# Fitting a minibinder to a Maricaulis amidase

An arginine stood in a loop of the target, the nicotinamidase-related amidase from Maricaulis, offering a partner both a positively charged tip and a hydrocarbon stem. A helical minibinder of 78 residues was modelled against the surface around it. Every structure and every effect on binding described here was computed, and none was measured.

Target sequence: MTRYLPTLVLLDCQRESLDPGEGEDDGSNVAVADRIRRLLTSARLSGWPVLHCQYQSNRPAINCGLTVPGAPIDGLRPLSREAVFIRTGLSAYSDPDFGRMVRHHAGPPCFLVGFSAPFSLMATMFDAVARGQQLTVIPEAVGGRAVGLRSASSVRDISFDLIDRLSSTMPLDEVVETWLRSPTAPTLKTIGIGR

Starting binder: MDKEEILERIKNGNAGKAQLDILDYAEENGISSKEAAEEFVENLSDEEIEFAKEHEDEFTQMLAFLMFNGDGAEEDEE

Folding the sequences together gives this model.
Amino acid sequence: MTRYLPTLVLLDCQRESLDPGEGEDDGSNVAVADRIRRLLTSARLSGWPVLHCQYQSNRPAINCGLTVPGAPIDGLRPLSREAVFIRTGLSAYSDPDFGRMVRHHAGPPCFLVGFSAPFSLMATMFDAVARGQQLTVIPEAVGGRAVGLRSASSVRDISFDLIDRLSSTMPLDEVVETWLRSPTAPTLKTIGIGR
Amino acid sequence: MDKEEILERIKNGNAGKAQLDILDYAEENGISSKEAAEEFVENLSDEEIEFAKEHEDEFTQMLAFLMFNGDGAEEDEE
Repeated sequence: MTRYLPTLVLLDCQRESLDPGEGEDDGSNVAVADRIRRLLTSARLSGWPVLHCQYQSNRPAINCGLTVPGAPIDGLRPLSREAVFIRTGLSAYSDPDFGRMVRHHAGPPCFLVGFSAPFSLMATMFDAVARGQQLTVIPEAVGGRAVGLRSASSVRDISFDLIDRLSSTMPLDEVVETWLRSPTAPTLKTIGIGR
Repeated sequence: MDKEEILERIKNGNAGKAQLDILDYAEENGISSKEAAEEFVENLSDEEIEFAKEHEDEFTQMLAFLMFNGDGAEEDEE
């Protein structure tokens, strides 16, 4: 009766999130997107709920000046069965439906991946703490963004130091070993539809 | 609950958020999300069951989430 699946939350997995900001692009966000893509494929095969939080803004500077905002990164498009939460605020919790959905996730982890460590992700983690909600960050699946003279990687590292004081993280290897065992995905029969 | 609105959300590709309608009903009536989801299933007509077969991924994801999410938390509190 008590088989619980973790939830995977994709935060701002949109094309503009691949932009590391000012400074040299070391390709780290592309590598993060590849890891998210592999994790998402495995989560879908295992039947995990998937939540997509998308950032929409009418201010080009916030979206790094891109004229095609909001498009999902290739391979990270939502499926019709997956929830999509669209917001204009920085924190995912600025859409109140997101917080209501997370509140329903009692038990197994609610894993948070995506972009970017110092901005949308950090704002979301502060809001989760304020609401007493537990989001577990997977560091290898979180992208960075350069701030001032600090590289995207350096900013990502300090962001994880802050997150460790706010909540929990789980390394990707541990997620795979502990939670991506071969659970049976739900069917109509398992939910009682089958007259 | 408004079964027809929930089914319309699923038809339009909003199944992930349709579960919030069931959660609202549960809160308004002081019942668990599992009880509300079971009520939704119990009230499906034969025609709506055929619709569920055509939208299996959406129905299973929505309802499994509502039915199985709370069991571990309840055990921890006991």

The binder's fifth helix met this arginine, Arg81, and also lay along the target's stretch from Pro186 to Ile191. Its second helix faced the target's Asp97, Arg100 and Met101. Each round applied one or more swaps to the baseline, the best binder up to that point, and was judged against it.

## 1. Asp24Trp

Predicted affinity fell with Asp24Trp. The aspartate, in the binder's second helix, had formed a salt bridge with the target's Arg100. The tryptophan variant could not be placed reliably, so its contacts were unknown, but trading a complementary charge for a bulky neutral ring was a plausible cause.

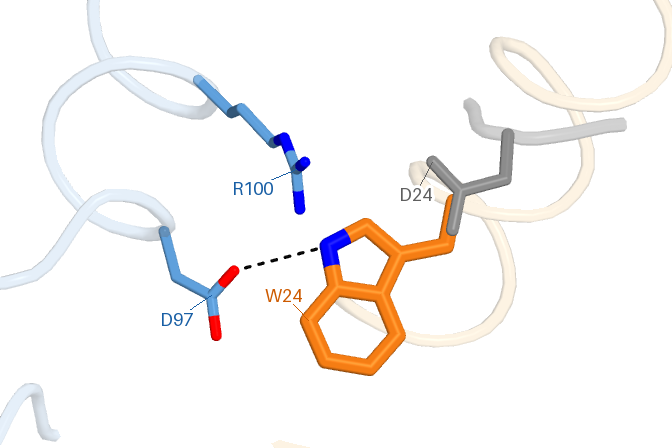
Asp24Trp near the target's Asp97 and Arg100, with the old side chain in gray, the new one in orange and target residues in blue. Only one of the repeated predictions is pictured each time, with dashes for its possible hydrogen bonds; a bond that most other predictions lack is treated as absent in the text.

## 2. Gln61Phe

Gln61Phe brought a predicted gain and entered the baseline. In the fifth helix, glutamine had rested against the target's Arg81 alone. Phenylalanine kept that contact and reached the target's Gly47 and Pro186, while the binder's Ala15 also settled against Arg81. A broad, nonpolar ring probably suited a surface made of glycine, proline and an arginine stem.

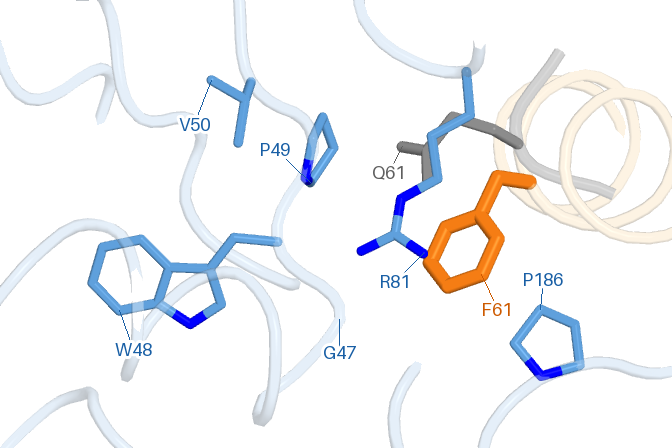
Gln61Phe among target residues including Gly47, Pro49, Arg81 and Pro186.

## 3. Glu77Ser

The predicted effect of Glu77Ser was neutral, and the baseline stood. Near the end of the binder's tail, glutamate had only grazed the target's Met1, and serine found no lasting partner. Apparently little depended on this charge.

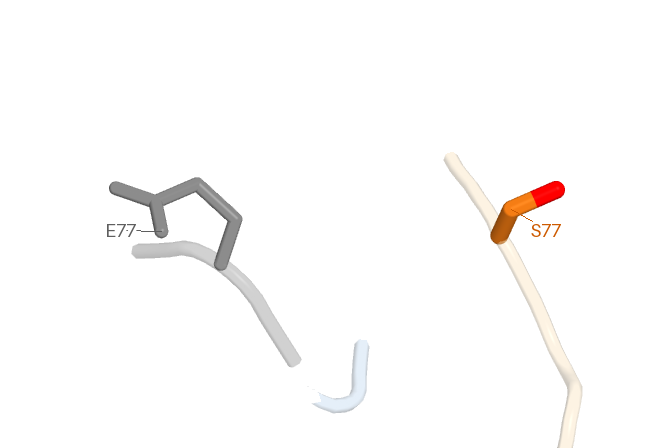
Glu77Ser, with the old binder laid onto the new pose and no target residue near enough to draw.

## 4. Gly16His

Gly16His produced a predicted loss. The glycine, in the second helix, had sat lightly against the target's Arg81, Glu82, Ala83 and Met101. Histidine pressed on Ala83 and hydrogen-bonded to the backbone of neighbouring Val84. However, the binder's Ala15 lost its backbone hydrogen bond to the target's Ser80 and its contact with Arg81, and the binder's Lys17 lost its salt bridge to Asp97. The added bulk may have pushed closely fitted segments apart.

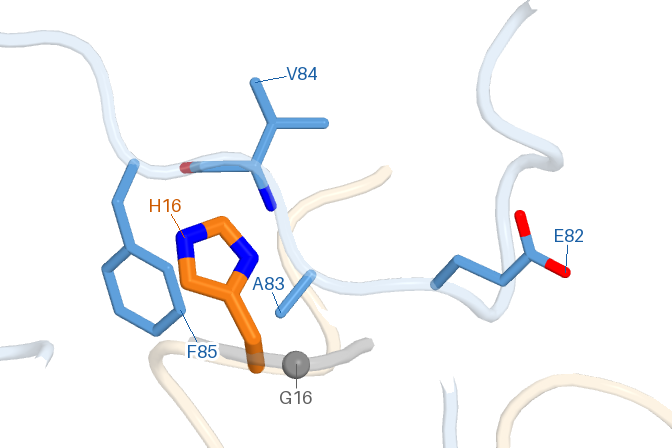
Gly16His beside the target's Glu82, Ala83, Val84 and Phe85.

## 5. Lys17Arg

With Lys17Arg, the predicted effect was negative. Both side chains formed a salt bridge from the second helix to the target's Asp97, and the variant even added contacts elsewhere. The contacts did not explain the loss, and lysine stayed.

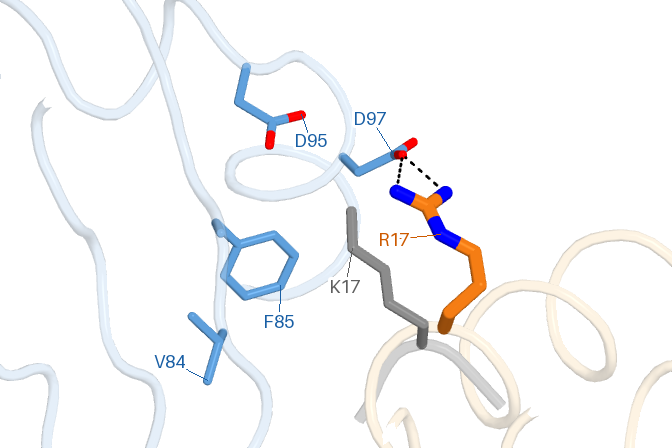
Lys17Arg with the target's Val84, Phe85, Asp95 and Asp97.

## 6. Leu23Ile/Glu56Ala/Phe61Ile

Leu23Ile/Glu56Ala/Phe61Ile lowered predicted affinity. In the second helix, Ile23 kept leucine's contact with the target's His104 and added Met101. In the fifth, Ala56 still touched the target's Leu188, while Ile61 held Gly47 and Arg81 but no longer reached Pro186. The salt bridge from the binder's Lys17 also disappeared. Removing the ring may have mattered, but the three swaps could not be judged separately.

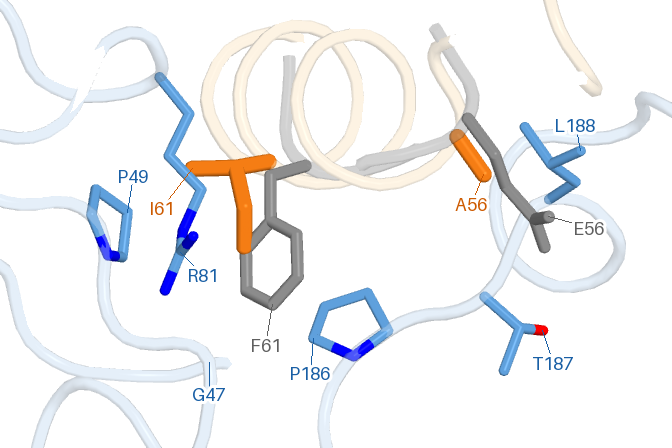
Phe61Ile and Glu56Ala with target residues including Gly47, Arg81, Pro186 and Leu188.

## 7. Leu44Phe

A large predicted loss followed Leu44Phe. From a binder loop, either side chain leaned on the target's Ile193. New contacts appeared elsewhere, but the backbone hydrogen bond between the binder's Ala15 and the target's Ser80 was lost. The larger ring may have disturbed the binder's own packing, although the contacts left the size of the loss unexplained.

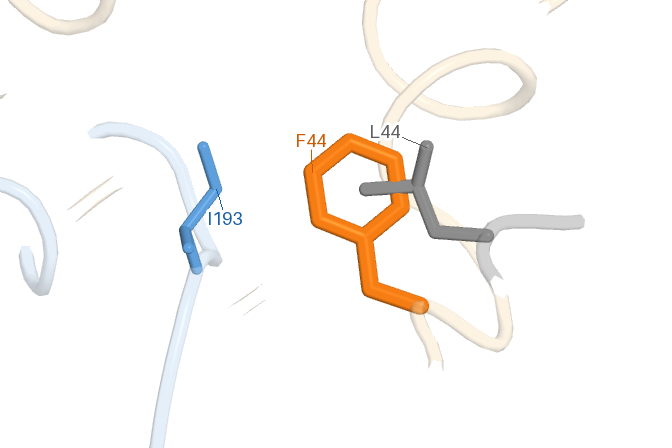
Leu44Phe next to the target's Ile193.

## 8. Asp76Glu

Asp76Glu left predicted affinity about level and was not kept. Both acids formed a salt bridge from the binder's tail to the target's Arg3, which suggested that the loop could absorb an extra methylene group.

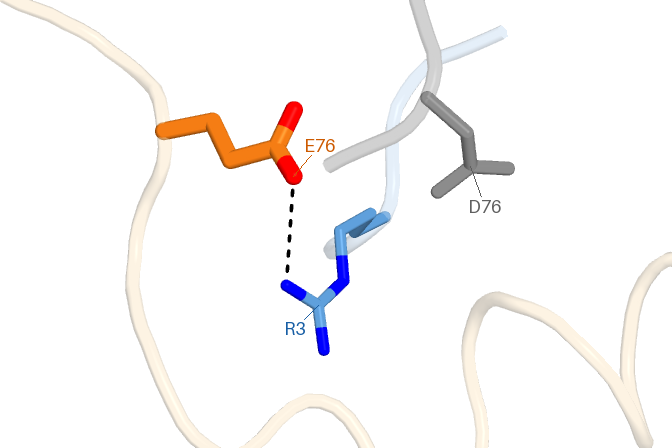
Asp76Glu and the target's Arg3, with the old binder laid onto the new pose.

## 9. Asp57Asn

Predicted affinity fell sharply with Asp57Asn. The aspartate, in the fifth helix, had made a salt bridge with the target's Arg81, which asparagine merely brushed. The binder's Glu58 also stopped packing against the target's Ser80. Because aspartate and asparagine are nearly the same size, the comparison pointed to the negative charge as the feature that mattered.

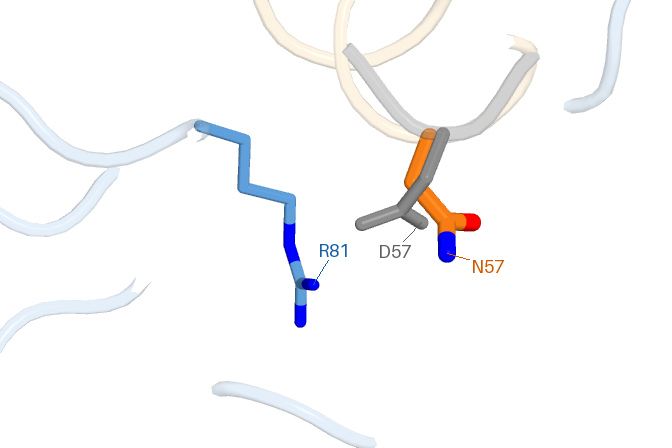
Asp57Asn beside the target's Arg81.

## 10. Phe61Thr

Phe61Thr had a negative predicted effect. Threonine retained the target's Arg81 but gave up Gly47 and Pro186, and the binder's Glu58 again lost its packing against Ser80. Like the original glutamine, this polar side chain seemed unable to cover the patch that phenylalanine spanned.

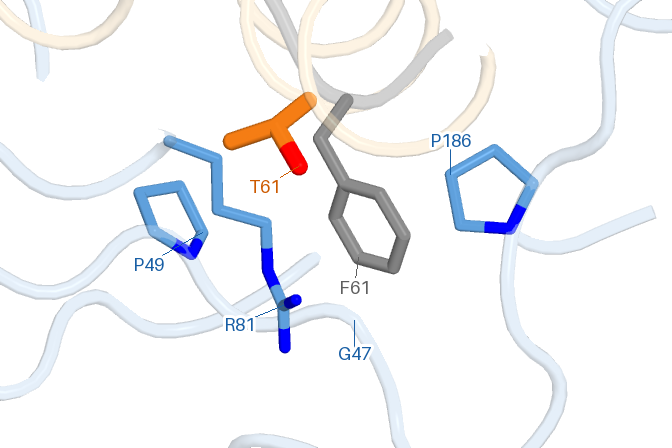
Phe61Thr with the target's Gly47, Pro49, Arg81 and Pro186.

## 11. Gly70Leu/Asp71Glu/Ala73His

Predicted affinity rose with Gly70Leu/Asp71Glu/Ala73His, and all three swaps joined the baseline. None of these tail positions had held a steady contact before. Afterwards Leu70 skimmed the target's His104, His73 skimmed its Thr2, and Glu71 remained free.

The clearer changes lay far along the chain. The binder's Gly16 gained backbone hydrogen bonds with the target's Arg81 and Glu82, and its Asn14 met the target's Val84, although Phe61 slipped off Pro186. The benefit may have been indirect, and no single swap could be credited.

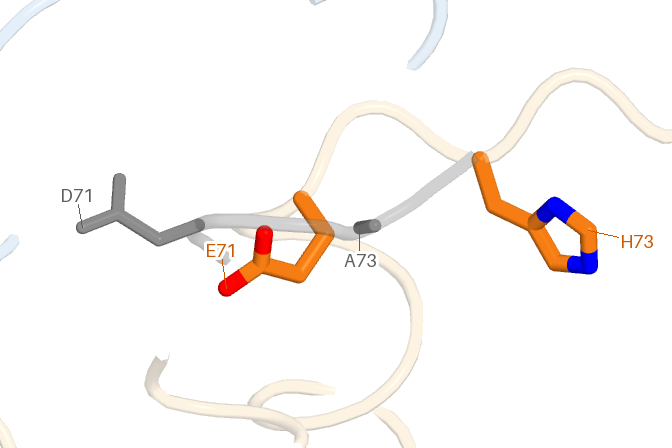
Ala73His and Asp71Glu, with the old binder laid onto the new pose and no target residue near enough to draw.

## 12. Ala15Val

The predicted effect of Ala15Val was positive, and the swap was carried forward. In the second helix, alanine had touched the target's Arg81 and shared a backbone hydrogen bond with Ser80. Valine spread across Arg81, Glu82 and Ala83, and the pose shifted. The binder's Phe61 recovered the target's Pro186, Asp57 packed against Arg81, and Gln19 met Met101. In exchange, the binder's Asn14 left Val84 and Gly16 lost its bond to Arg81. The small branched side chain probably filled space along the target loop and helped reseat both helices.

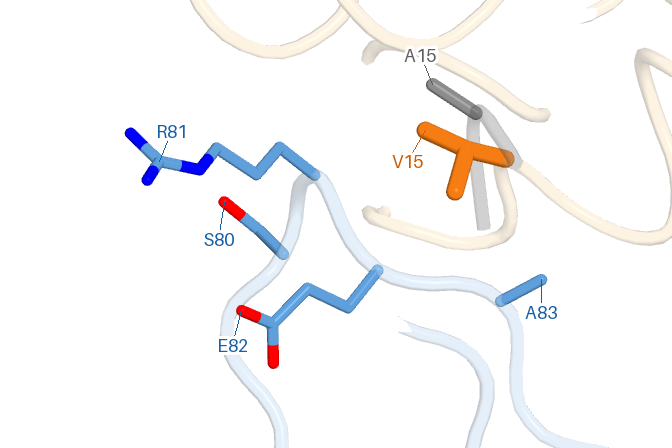
Ala15Val along the target's Ser80, Arg81, Glu82 and Ala83.

## 13. Phe65Met

Phe65Met resulted in a predicted loss. From the fifth helix, phenylalanine had lain against the target's Thr7, Pro49 and Met101. Methionine exchanged Thr7 for Leu51, and the binder's Leu70 lost a contact it had acquired with Met101. A rigid ring may have fitted this largely nonpolar patch better than a flexible chain.

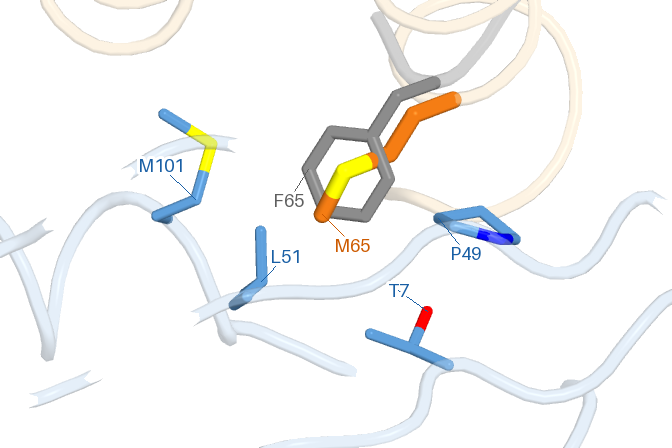
Phe65Met among the target's Thr7, Pro49, Leu51 and Met101.

## 14. Gly13Asn/Met67Tyr/Glu71Trp

With Gly13Asn/Met67Tyr/Glu71Trp, predicted affinity dropped steeply. The binder's loop residue Asn13 hardly touched the target's Ser80, like glycine before it, and Tyr67 in the fifth helix kept methionine's contact with Ile191. In the tail, glutamate had grazed the target's Arg103, whereas Trp71 lay against Leu5 and Pro186.

The pose moved, parting the binder's Val15, Lys53 and Phe68 from the target's Ala83, Leu188 and Arg3, respectively. The new contacts perhaps came at the expense of the established fit, but the swap responsible was not isolated.

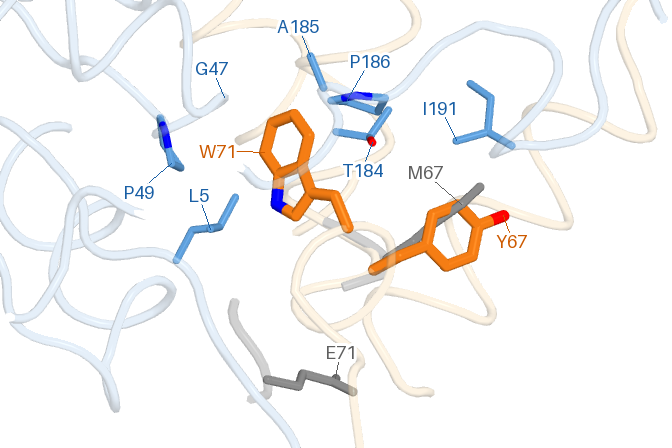
Glu71Trp and Met67Tyr near target residues including Leu5, Pro186 and Ile191, with the old binder laid onto the new pose.

## 15. Gly13Ala/Leu23Ser/Ile49Ala

Gly13Ala/Leu23Ser/Ile49Ala had a strongly negative predicted effect. The binder's Ala13 made firmer contact with the target's Ser80, and Ser23 met His104 where leucine had brushed Arg100 and Met101. Position 49, in the fourth helix, stayed at the fringe of the target's Ile193. Salt bridges formed elsewhere, but the binder's Phe68 left the target's Arg3 and Tyr4, and its Leu70 left Met101. Trimming two hydrophobic side chains might have loosened the helical bundle, though the swaps were not tested singly.

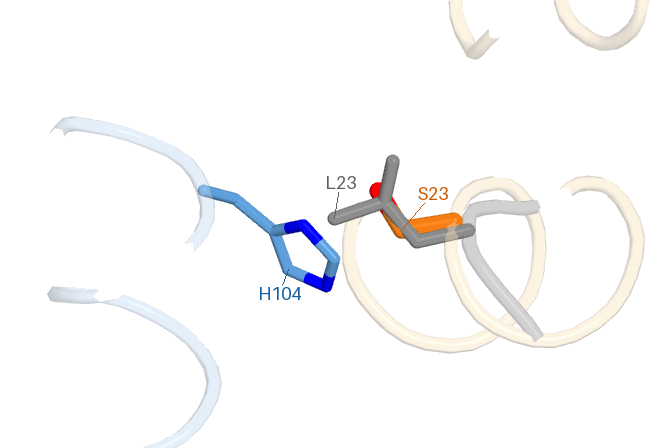
Leu23Ser and the target's His104, with the old binder laid onto the new pose.

## The resulting binder

The best design was the baseline from round 12. It carried Ala15Val/Gln61Phe/Gly70Leu/Asp71Glu/Ala73His and showed a large predicted gain over the start, with a confidently modelled interface.

Final sequence: MDKEEILERIKNGNVGKAQLDILDYAEENGISSKEAAEEFVENLSDEEIEFAKEHEDEFTFMLAFLMFNLEGHEEDEE

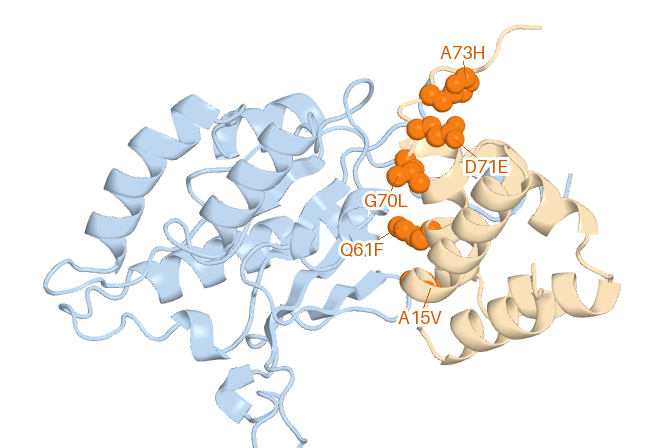
The final complex, with the target in pale blue, the binder in pale orange and side chains that differ from the start as orange spheres.

## What the target asked of a binder

The predictions favored surrounding the target's Arg81 with complementary binder residues: an acid at 57 for its charge, an aromatic ring at 61 extending to Gly47 and Pro186, and a small branched hydrophobe at 15. Beside these, glycine at 16 did better than histidine.

Farther out on the binder, they favored aspartate at 24 opposite the target's Arg100, phenylalanine at 65 against Pro49 and Met101, leucine over phenylalanine at 44, and lysine over arginine at 17. The binder's Thr60, Leu63, Ala64 and Met67 supplied largely nonpolar contact along the target's Pro186 to Ile191, although none was varied alone. The tail tolerated the swaps at 76 and 77, while those at 70, 71 and 73 were supported only as a group.

The predictions argued against neutralizing the acids at 24 and 57, removing the rings at 61 and 65, and adding bulk at 16 or 44. New contacts alone were a poor guide, since many variants gained them while predicted affinity fell.